The starting design was an 86-residue minibinder against phytanoyl-CoA dioxygenase from leotiomyceta. Its three helices lay across the target, while its final strand ran between target strands, pairing with their backbones. All structures and changes in binding described here came from computation, not measurement.

Target sequence: MALHLTEAEKTNFDEDGYLIIRDLLDAREASELQQWALEIHDAPVNDHSTLMPYEEIDAHGRHILCRTENFASSHAELDSLLRGEKLLGVLRGLSGEDMLLFKEKINYKLAGAGGYALSLHTLVKKIKHLAVKIAVDPMTSSNGGLEVVRGSHKMHVPIAADNCIDPAWTAEQKWLPVELAAGDALIFGSSLAHRSAANTS

Starting design: MDQEEFRRRAYEAFREEGLDDDEIDRYTDPDADPRPRRRRRREVGRDPEGRRRYYERVRESAEENREAIRSGEAQPQRLFSVLVLL

Predicted starting complex, target first:
């Protein structure tokens, strides 16, 4: 099912700069991912741990655990997902090449905790990369979901001094919300303009 | 090649392109706030007491997340993210 791409999907990715794959994970796999994400969120971190926790400071000055990275070496089931043909086969279909895992992470965006983040539209000359986002929980406009600008991988996207996309440019664009059910995936290239909002749910 | 070694080599390649660690993190973390001071991992390595306080804060933050969810105060939106390179 989600192990191969249609020609239409490949064409859409080339034209739009992103691709949505519904049901990349079936209901059982999505439920397992929810449990594994909880295990990573709750895992103890110390000098012997390879886990890389990150925090943000909310509007009240509280430190909020917002992300954990580098869990593949300590979580066999997530490592199997990362190295499985379901994910890697899709990526190979889009890129035409074998791609290597650089980072894996789980973001935790709670209502009111993260605030806004405007993601950087980035272009790295010699190093191409793809980002894959698999929804652990449903992703919507109201809970801090992602928005994209269709075709922006082909545009010049100006970066402001704070390393975010220039606000004047963002105000001129049509931002498309990406809504995903648990187990759906969004795939996009490094140069696609995208952003996320605070979780206001 | 194991995953940890690949990551080290990837960081070296980015550095050879002239990127510092903050730039690498910015360009390889497209859904995080790119402004300075959102990352705590590198600061953790200063001294043993500072590291213990950081780890304790992380644990407390995880518990606070769980309490907010249990009370109905927060509904999580979690994303599993993978970045792959050519």
């Amino acid at each position: 099912m989600a192990l191969h791409l249609t020609e239409a999907e490949k064409t859409n990715f080339d034209e739009d700069g992103y691709l949505i794959i519904r049901d990349l994970l079936d209901a059982r796999e999505a439920s397992e991912l929810q449990q594994w994400a909880l295990e990573i969120h709750d895992a103890p971190v110390n000098d012997h741990s390879t886990l890389m926790p990150y925090e943000e400071i909310d509007a009240h000055g509280r430190h909020i655990l917002c992300r954990t990275e580098n869990f593949a070496s300590s979580h066999a089931e997530l490592d199997s997902l990362l190295r499985g043909e379901k994910l890697l086969g899709v990526l190979r279909g889009l890129s035409g090449e074998d791609m290597l895992l650089f980072k894996e992470k789980i973001n935790y965006k709670l209502a009111g905790a993260g605030g806004y983040a405007l993601s950087l539209h980035t272009l790295v000359k010699k190093i191409k990369h793809l980002a894959v986002k698999i929804a652990v929980d449903p992703m919507t406009s109201s809970n801090g979901g992602l928005e994209v600008v269709r075709g922006s991988h082909k545009m010049h996207v100006p970066i402001a001094a704070d390393n975010c996309i220039d606000p004047a440019w963002t105000a001129e664009q049509k931002w498309l919300p990406v809504e995903l059910a648990a187990g759906d995936a969004l795939i996009f290239g490094s140069s696609l303009a995208h952003r996320s909002a605070a979780n206001t749910s | 090649m194991d995953q940890e070694e690949f990551r080290r080599r990837a960081y070296e390649a980015f550095r050879e392109e002239g990127l510092d660690d903050d730039e690498i993190d910015r360009y390889t973390d497209p859904d995080a706030d790119p402004r300075p001071r959102r990352r705590r991992r590198r600061e953790v390595g200063r001294d043993p007491e500072g590291r213990r306080r950081y780890y304790e804060r992380v644990r407390e933050s995880a518990e606070e997340n769980r309490e907010a969810i249990r009370s109905g105060e927060a509904q999580p939106q979690r994303l599993f993210s993978v970045l792959v390179l050519l």

## Step 1: V82→F

Binder V82, on the strand, rested against the target's L82 and paired with the backbone of V132. With phenylalanine there, the design ranked about the same. The ring also reached target L87, L101 and E104, but touching more residues brought no predicted gain, and valine stayed.

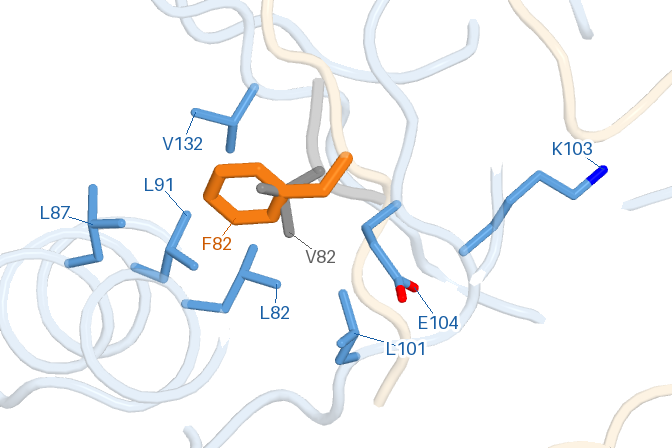
V82→F near target L82, L87 and L101, with the old side chain gray, the new one orange and target residues blue. Only one of the repeated predictions is pictured each time, with dashes for its possible hydrogen bonds; the text counts only contacts that most of the models share.

## Step 2: P76→A

Earlier on the strand, binder P76 only grazed target K109, L110, D137 and N199. Alanine was predicted to make no real difference. It skimmed the same residues, suggesting that neither small side chain contributed much in this pose. The starting design remained the best so far.

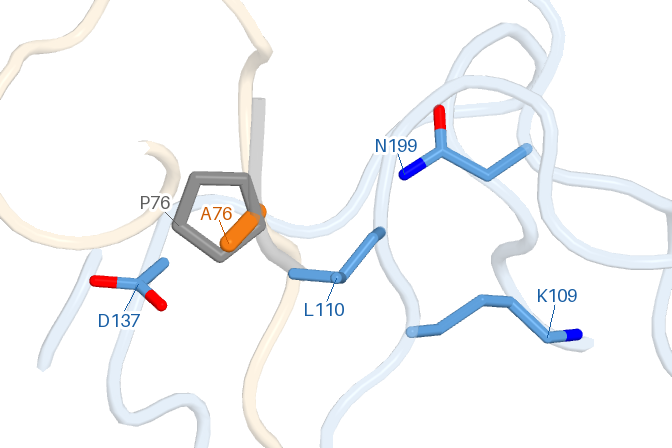
P76→A beside target K109, L110, D137 and N199.

## Step 3: Q3→G/R35→Y/Y54→F

Binder Q3 and Y54 hydrogen-bonded to the target backbone at L101 and P53, respectively, while loop residue R35 lay against target D162 and C164. The trio left the ranking essentially unchanged and was not kept. Glycine had no steady contact, Y35 moved to target Y116, and F54 still touched P53 without the hydrogen bond.

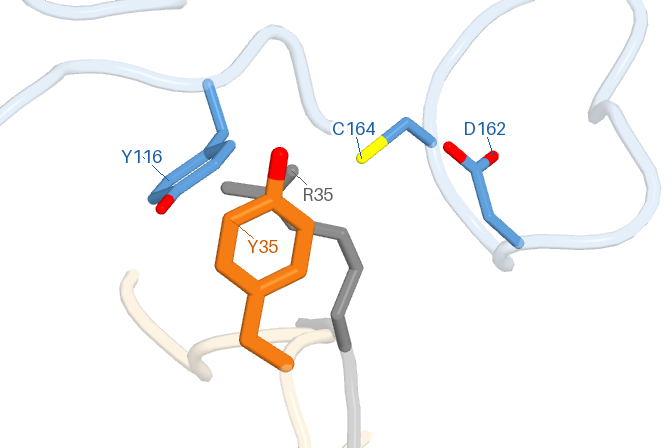
R35→Y with target Y116, D162 and C164.

## Step 4: R78→I

On the strand, binder R78 lay against target Y108 and V136 and formed a salt bridge with D137. With isoleucine, the design was predicted to bind far more tightly, and it became the best design so far.

The pose shifted. I78 settled among target L33, I106 and V136 and paired with I134, formerly the backbone partner of binder F80. In effect, the strand had slid by two residues. Isoleucine's branched, nonpolar side chain suits both strands and hydrophobic pockets, which probably favored the new alignment.

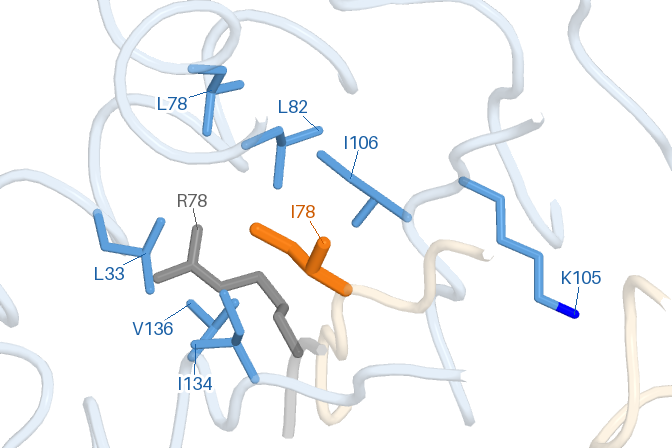
R78→I near target L33, I106, I134 and V136, with the old binder laid onto the new pose.

## Step 5: P30→F/I78→Y/L86→Y

Binder loop residues P30 and L86 touched target patches around F188 and K128, respectively, and I78 occupied its new pocket. Replacing all three gave a predicted loss, so they were left as before.

Y78 lay by target H41 and Y108 and paired with V136 and D137, as arginine had. The strand had apparently slipped back, perhaps because tyrosine fit the pocket poorly. F30 also lost touch with target F188, so the blame may be shared.

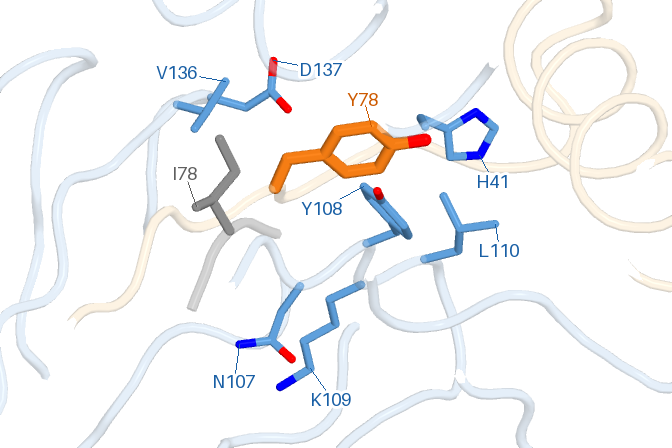
I78→Y near target H41, Y108 and V136, with the old binder overlaid on the new pose.

## Step 6: Q77→D

Binder Q77, on the strand, hydrogen-bonded to target K133 and touched M139. Aspartate ranked about level with it and was not adopted. It made a salt bridge with target K133 and a hydrogen bond to N107, but the M139 contact disappeared and binder I78 lost target L33, possibly offsetting the charge pairing.

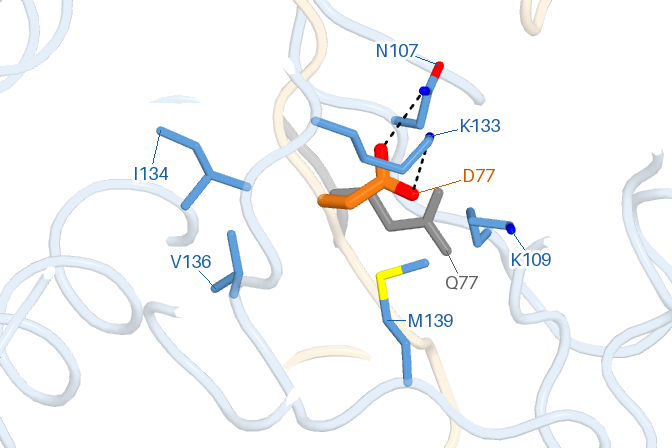
Q77→D beside target N107, K133 and M139.

## Step 7: Q3→I/D31→W/I78→W

Binder Q3 hydrogen-bonded to target R83, loop residue D31 formed salt bridges with target K105 and K133, and I78 sat against target L33 and I106. This combination was predicted to bind more weakly and was dropped.

I3 and W31 traded those polar interactions for packing. W78 lay by target L38, H41 and Y108, back in the original backbone pairing. That again hinted that the pocket disfavors a bulky residue 78, though the replacement was not tested alone.

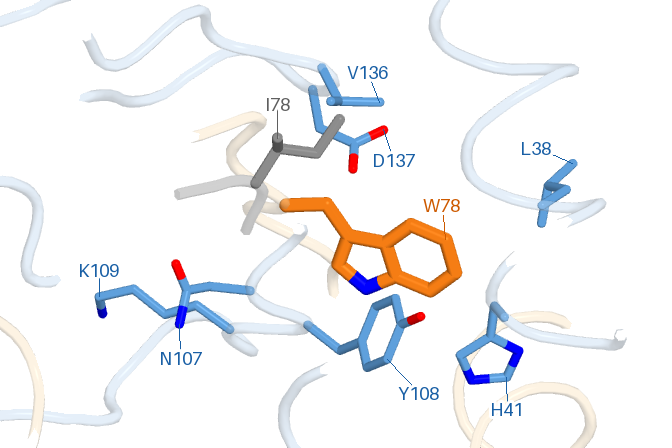
I78→W near target L38, H41 and Y108, with the old binder overlaid on the new pose.

## Step 8: P76→R

Since the strand's shift, binder P76 had rested on target Y108 and V136. Arginine was predicted to be helpful, giving a new best design so far.

R76 formed a salt bridge with target D137, hydrogen-bonded to the backbone of Q34 and paired with V136 and D137, largely taking over the old role of binder R78. The gain probably came from both its positive charge and its backbone NH, which proline lacks.

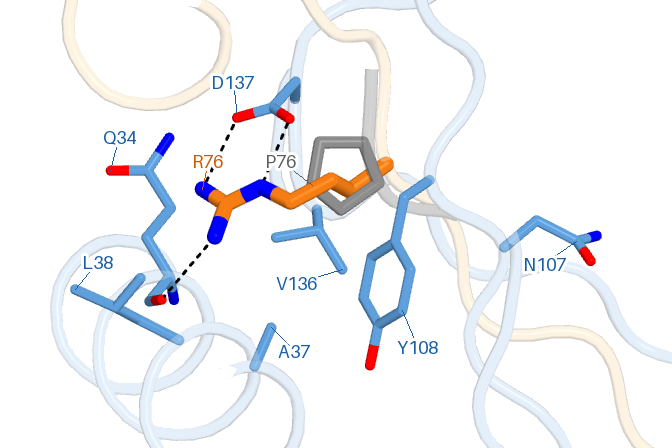
P76→R with target Q34, Y108, V136 and D137.

## Step 9: F6→Y/A62→H/L86→P

Binder F6, in the first helix, covered target L100, L101 and F102. A62, in the third, brushed target H41, and terminal L86 paired with the backbone of target K126. The altered design ranked lower and was set aside.

Y6 kept the same neighbors and H62 gained hydrogen bonding to target H41, but P86 lost its backbone pairing. That loss, or a polar hydroxyl at binder position 6, may have outweighed the new bonds.

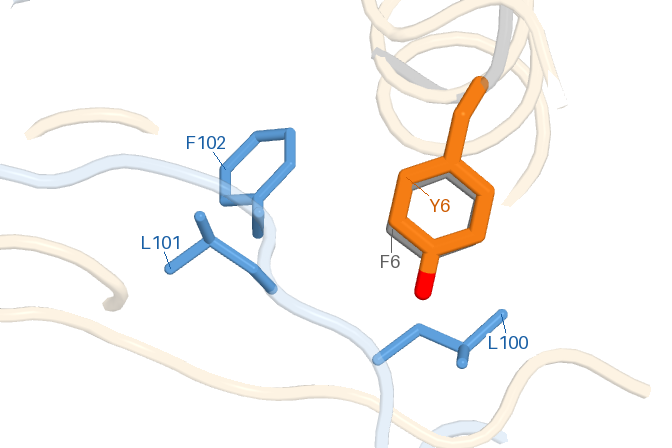
F6→Y against target L100, L101 and F102.

## Step 10: Q77→D/F80→L/V84→P

Binder Q77 hydrogen-bonded to target N107 and K133, F80 sat among target L82, L87, L101 and V132, and V84, just past the strand, paired with target K128. Together the replacements brought a predicted gain, and all were carried forward.

D77 formed salt bridges with both target K109 and K133. L80 filled much of the same pocket, and P84 lost its backbone pairing but added contact with target I127. Aspartate alone had been neutral in an earlier design, so no single replacement could take the credit.

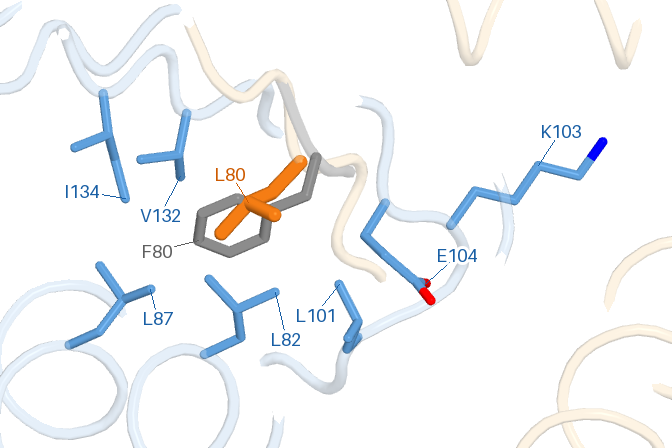
F80→L among target L82, L87, L101 and V132.

## Step 11: Q75→L

At the strand's start, binder Q75 touched target M139 and N143 and hydrogen-bonded to the backbone of D137. Leucine was predicted to be harmless but no help, and glutamine stayed. L75 exchanged that bond for packing against target D137 and G144, apparently an even trade.

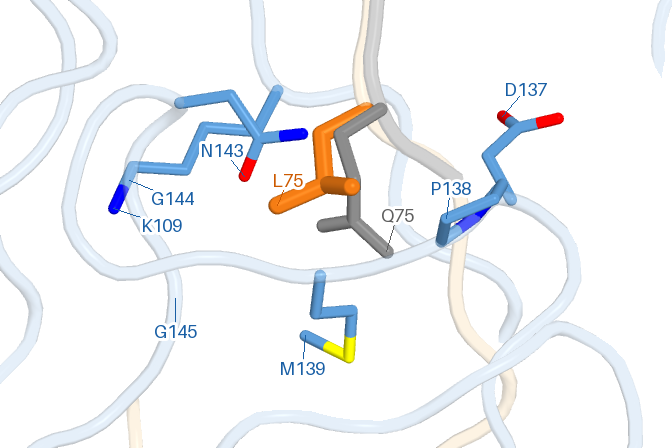
Q75→L near target D137, M139, N143 and G144.

## Step 12: A13→P

Binder A13, in the first helix, made only glancing contact with target I127. The proline version was predicted to bind more weakly and was discarded. P13 sat more fully against I127, but proline cannot donate a helical backbone hydrogen bond, so strain in the helix was a plausible cause.

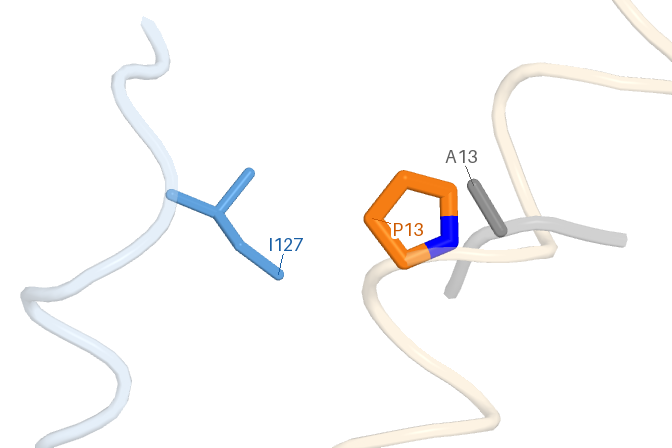
A13→P next to target I127.

## Step 13: E23→Q/R57→K/R76→Y

In the binder's helices, E23 touched target L123 and R57 bound target E55 and H63, while strand residue R76 engaged target D137. The result ranked below the best design so far and was not retained.

Q23 hardly reached L123, K57 had no steady partner, and Y76 kept its backbone pairing and reached target H41. The salt bridges to target E55 and D137 were gone, and either could have mattered.

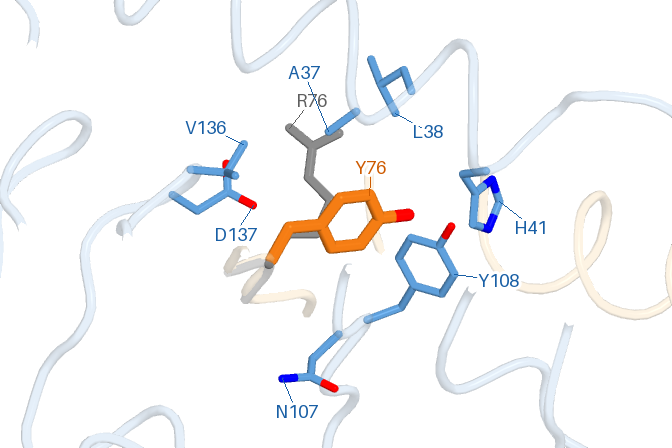
R76→Y with target H41, Y108, V136 and D137.

## Step 14: R40→W

Binder loop residue R40 lay against target Y54, C66 and the similarly charged R67. Tryptophan was predicted to be harmful, so arginine stayed. W40 removed the like-charge pairing but moved to target M52 and P53, and accommodating its large ring may have disturbed the loop.

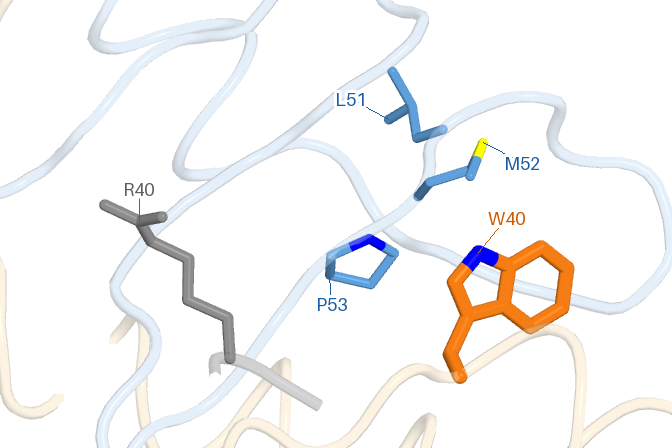
R40→W near target L51, M52 and P53, with the old binder overlaid on the new pose.

## Step 15: V82→L

In the shifted strand, binder V82 sat among target L91, M99, L100 and L130. Leucine made little difference to the ranking and was not kept. It preserved the backbone pairing and packed against target L101 instead of L130, suggesting room for either aliphatic side chain.

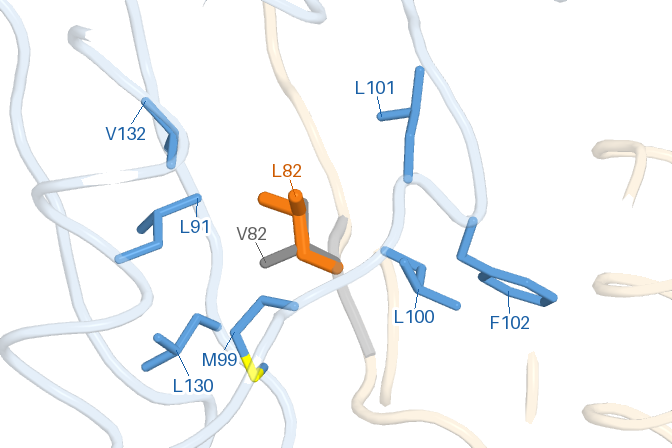
V82→L among target L91, M99, L100, L101 and L130.

## Step 16: R40→A/R51→D/D77→N

Binder R40 lay near target R67, R51 in the third helix formed a salt bridge with target D47, and D77 bridged to target K109 and K133. Predicted binding held about steady, and the best design so far stood.

A40 paired with the backbone of target E55, D51 faced the like charge of D47, and N77 hydrogen-bonded to target N107 and K133. Relief from repulsion at binder position 40 may have balanced the lost salt bridges, or those bridges may have been worth little.

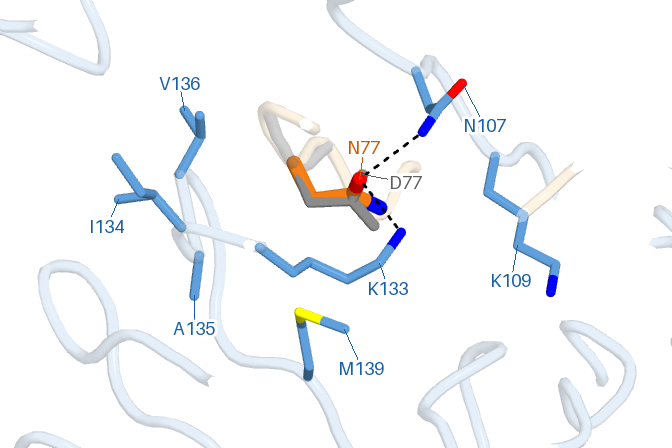
D77→N beside target N107, K109 and K133.

## What the target wants

The best design overall came from step 10 and carried P76→R/Q77→D/R78→I/F80→L/V84→P. It ranked far higher than the start, with a confidently predicted interface.

Final design: MDQEEFRRRAYEAFREEGLDDDEIDRYTDPDADPRPRRRRRREVGRDPEGRRRYYERVRESAEENREAIRSGEAQRDILLSVLPLL

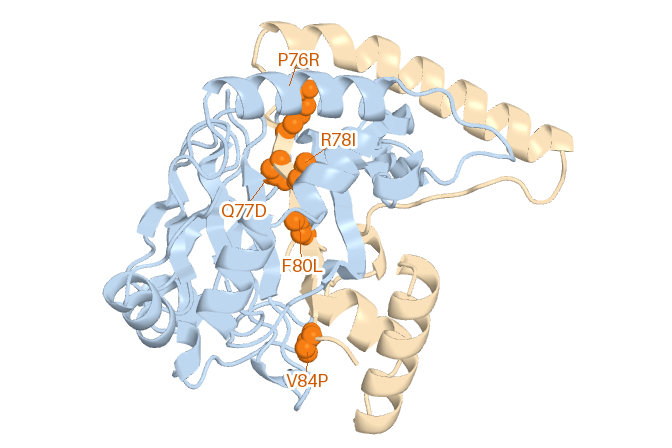
The final complex, with the target pale blue, the binder pale orange and side chains that differ from the start as orange spheres.

Above all, the predictions favored a binder strand aligned to put isoleucine 78 against target L33, I106 and V136, with arginine 76 beside target D137. Nonpolar side chains at binder positions 80 and 82 continued that hydrophobic face. On the other face, position 77 accepted glutamine, aspartate or asparagine near target N107 and K133. Binder D77, L80 and P84 showed a predicted benefit only as a group.

Beyond the strand, the favored design kept binder F6 and Y11 on target F102, acidic D31 by target K133, and basic R57 by target E55, although none was tested alone. The predictions argued against proline at binder position 13 and tryptophan at 40 and, less certainly, against large aromatics at 76 and 78.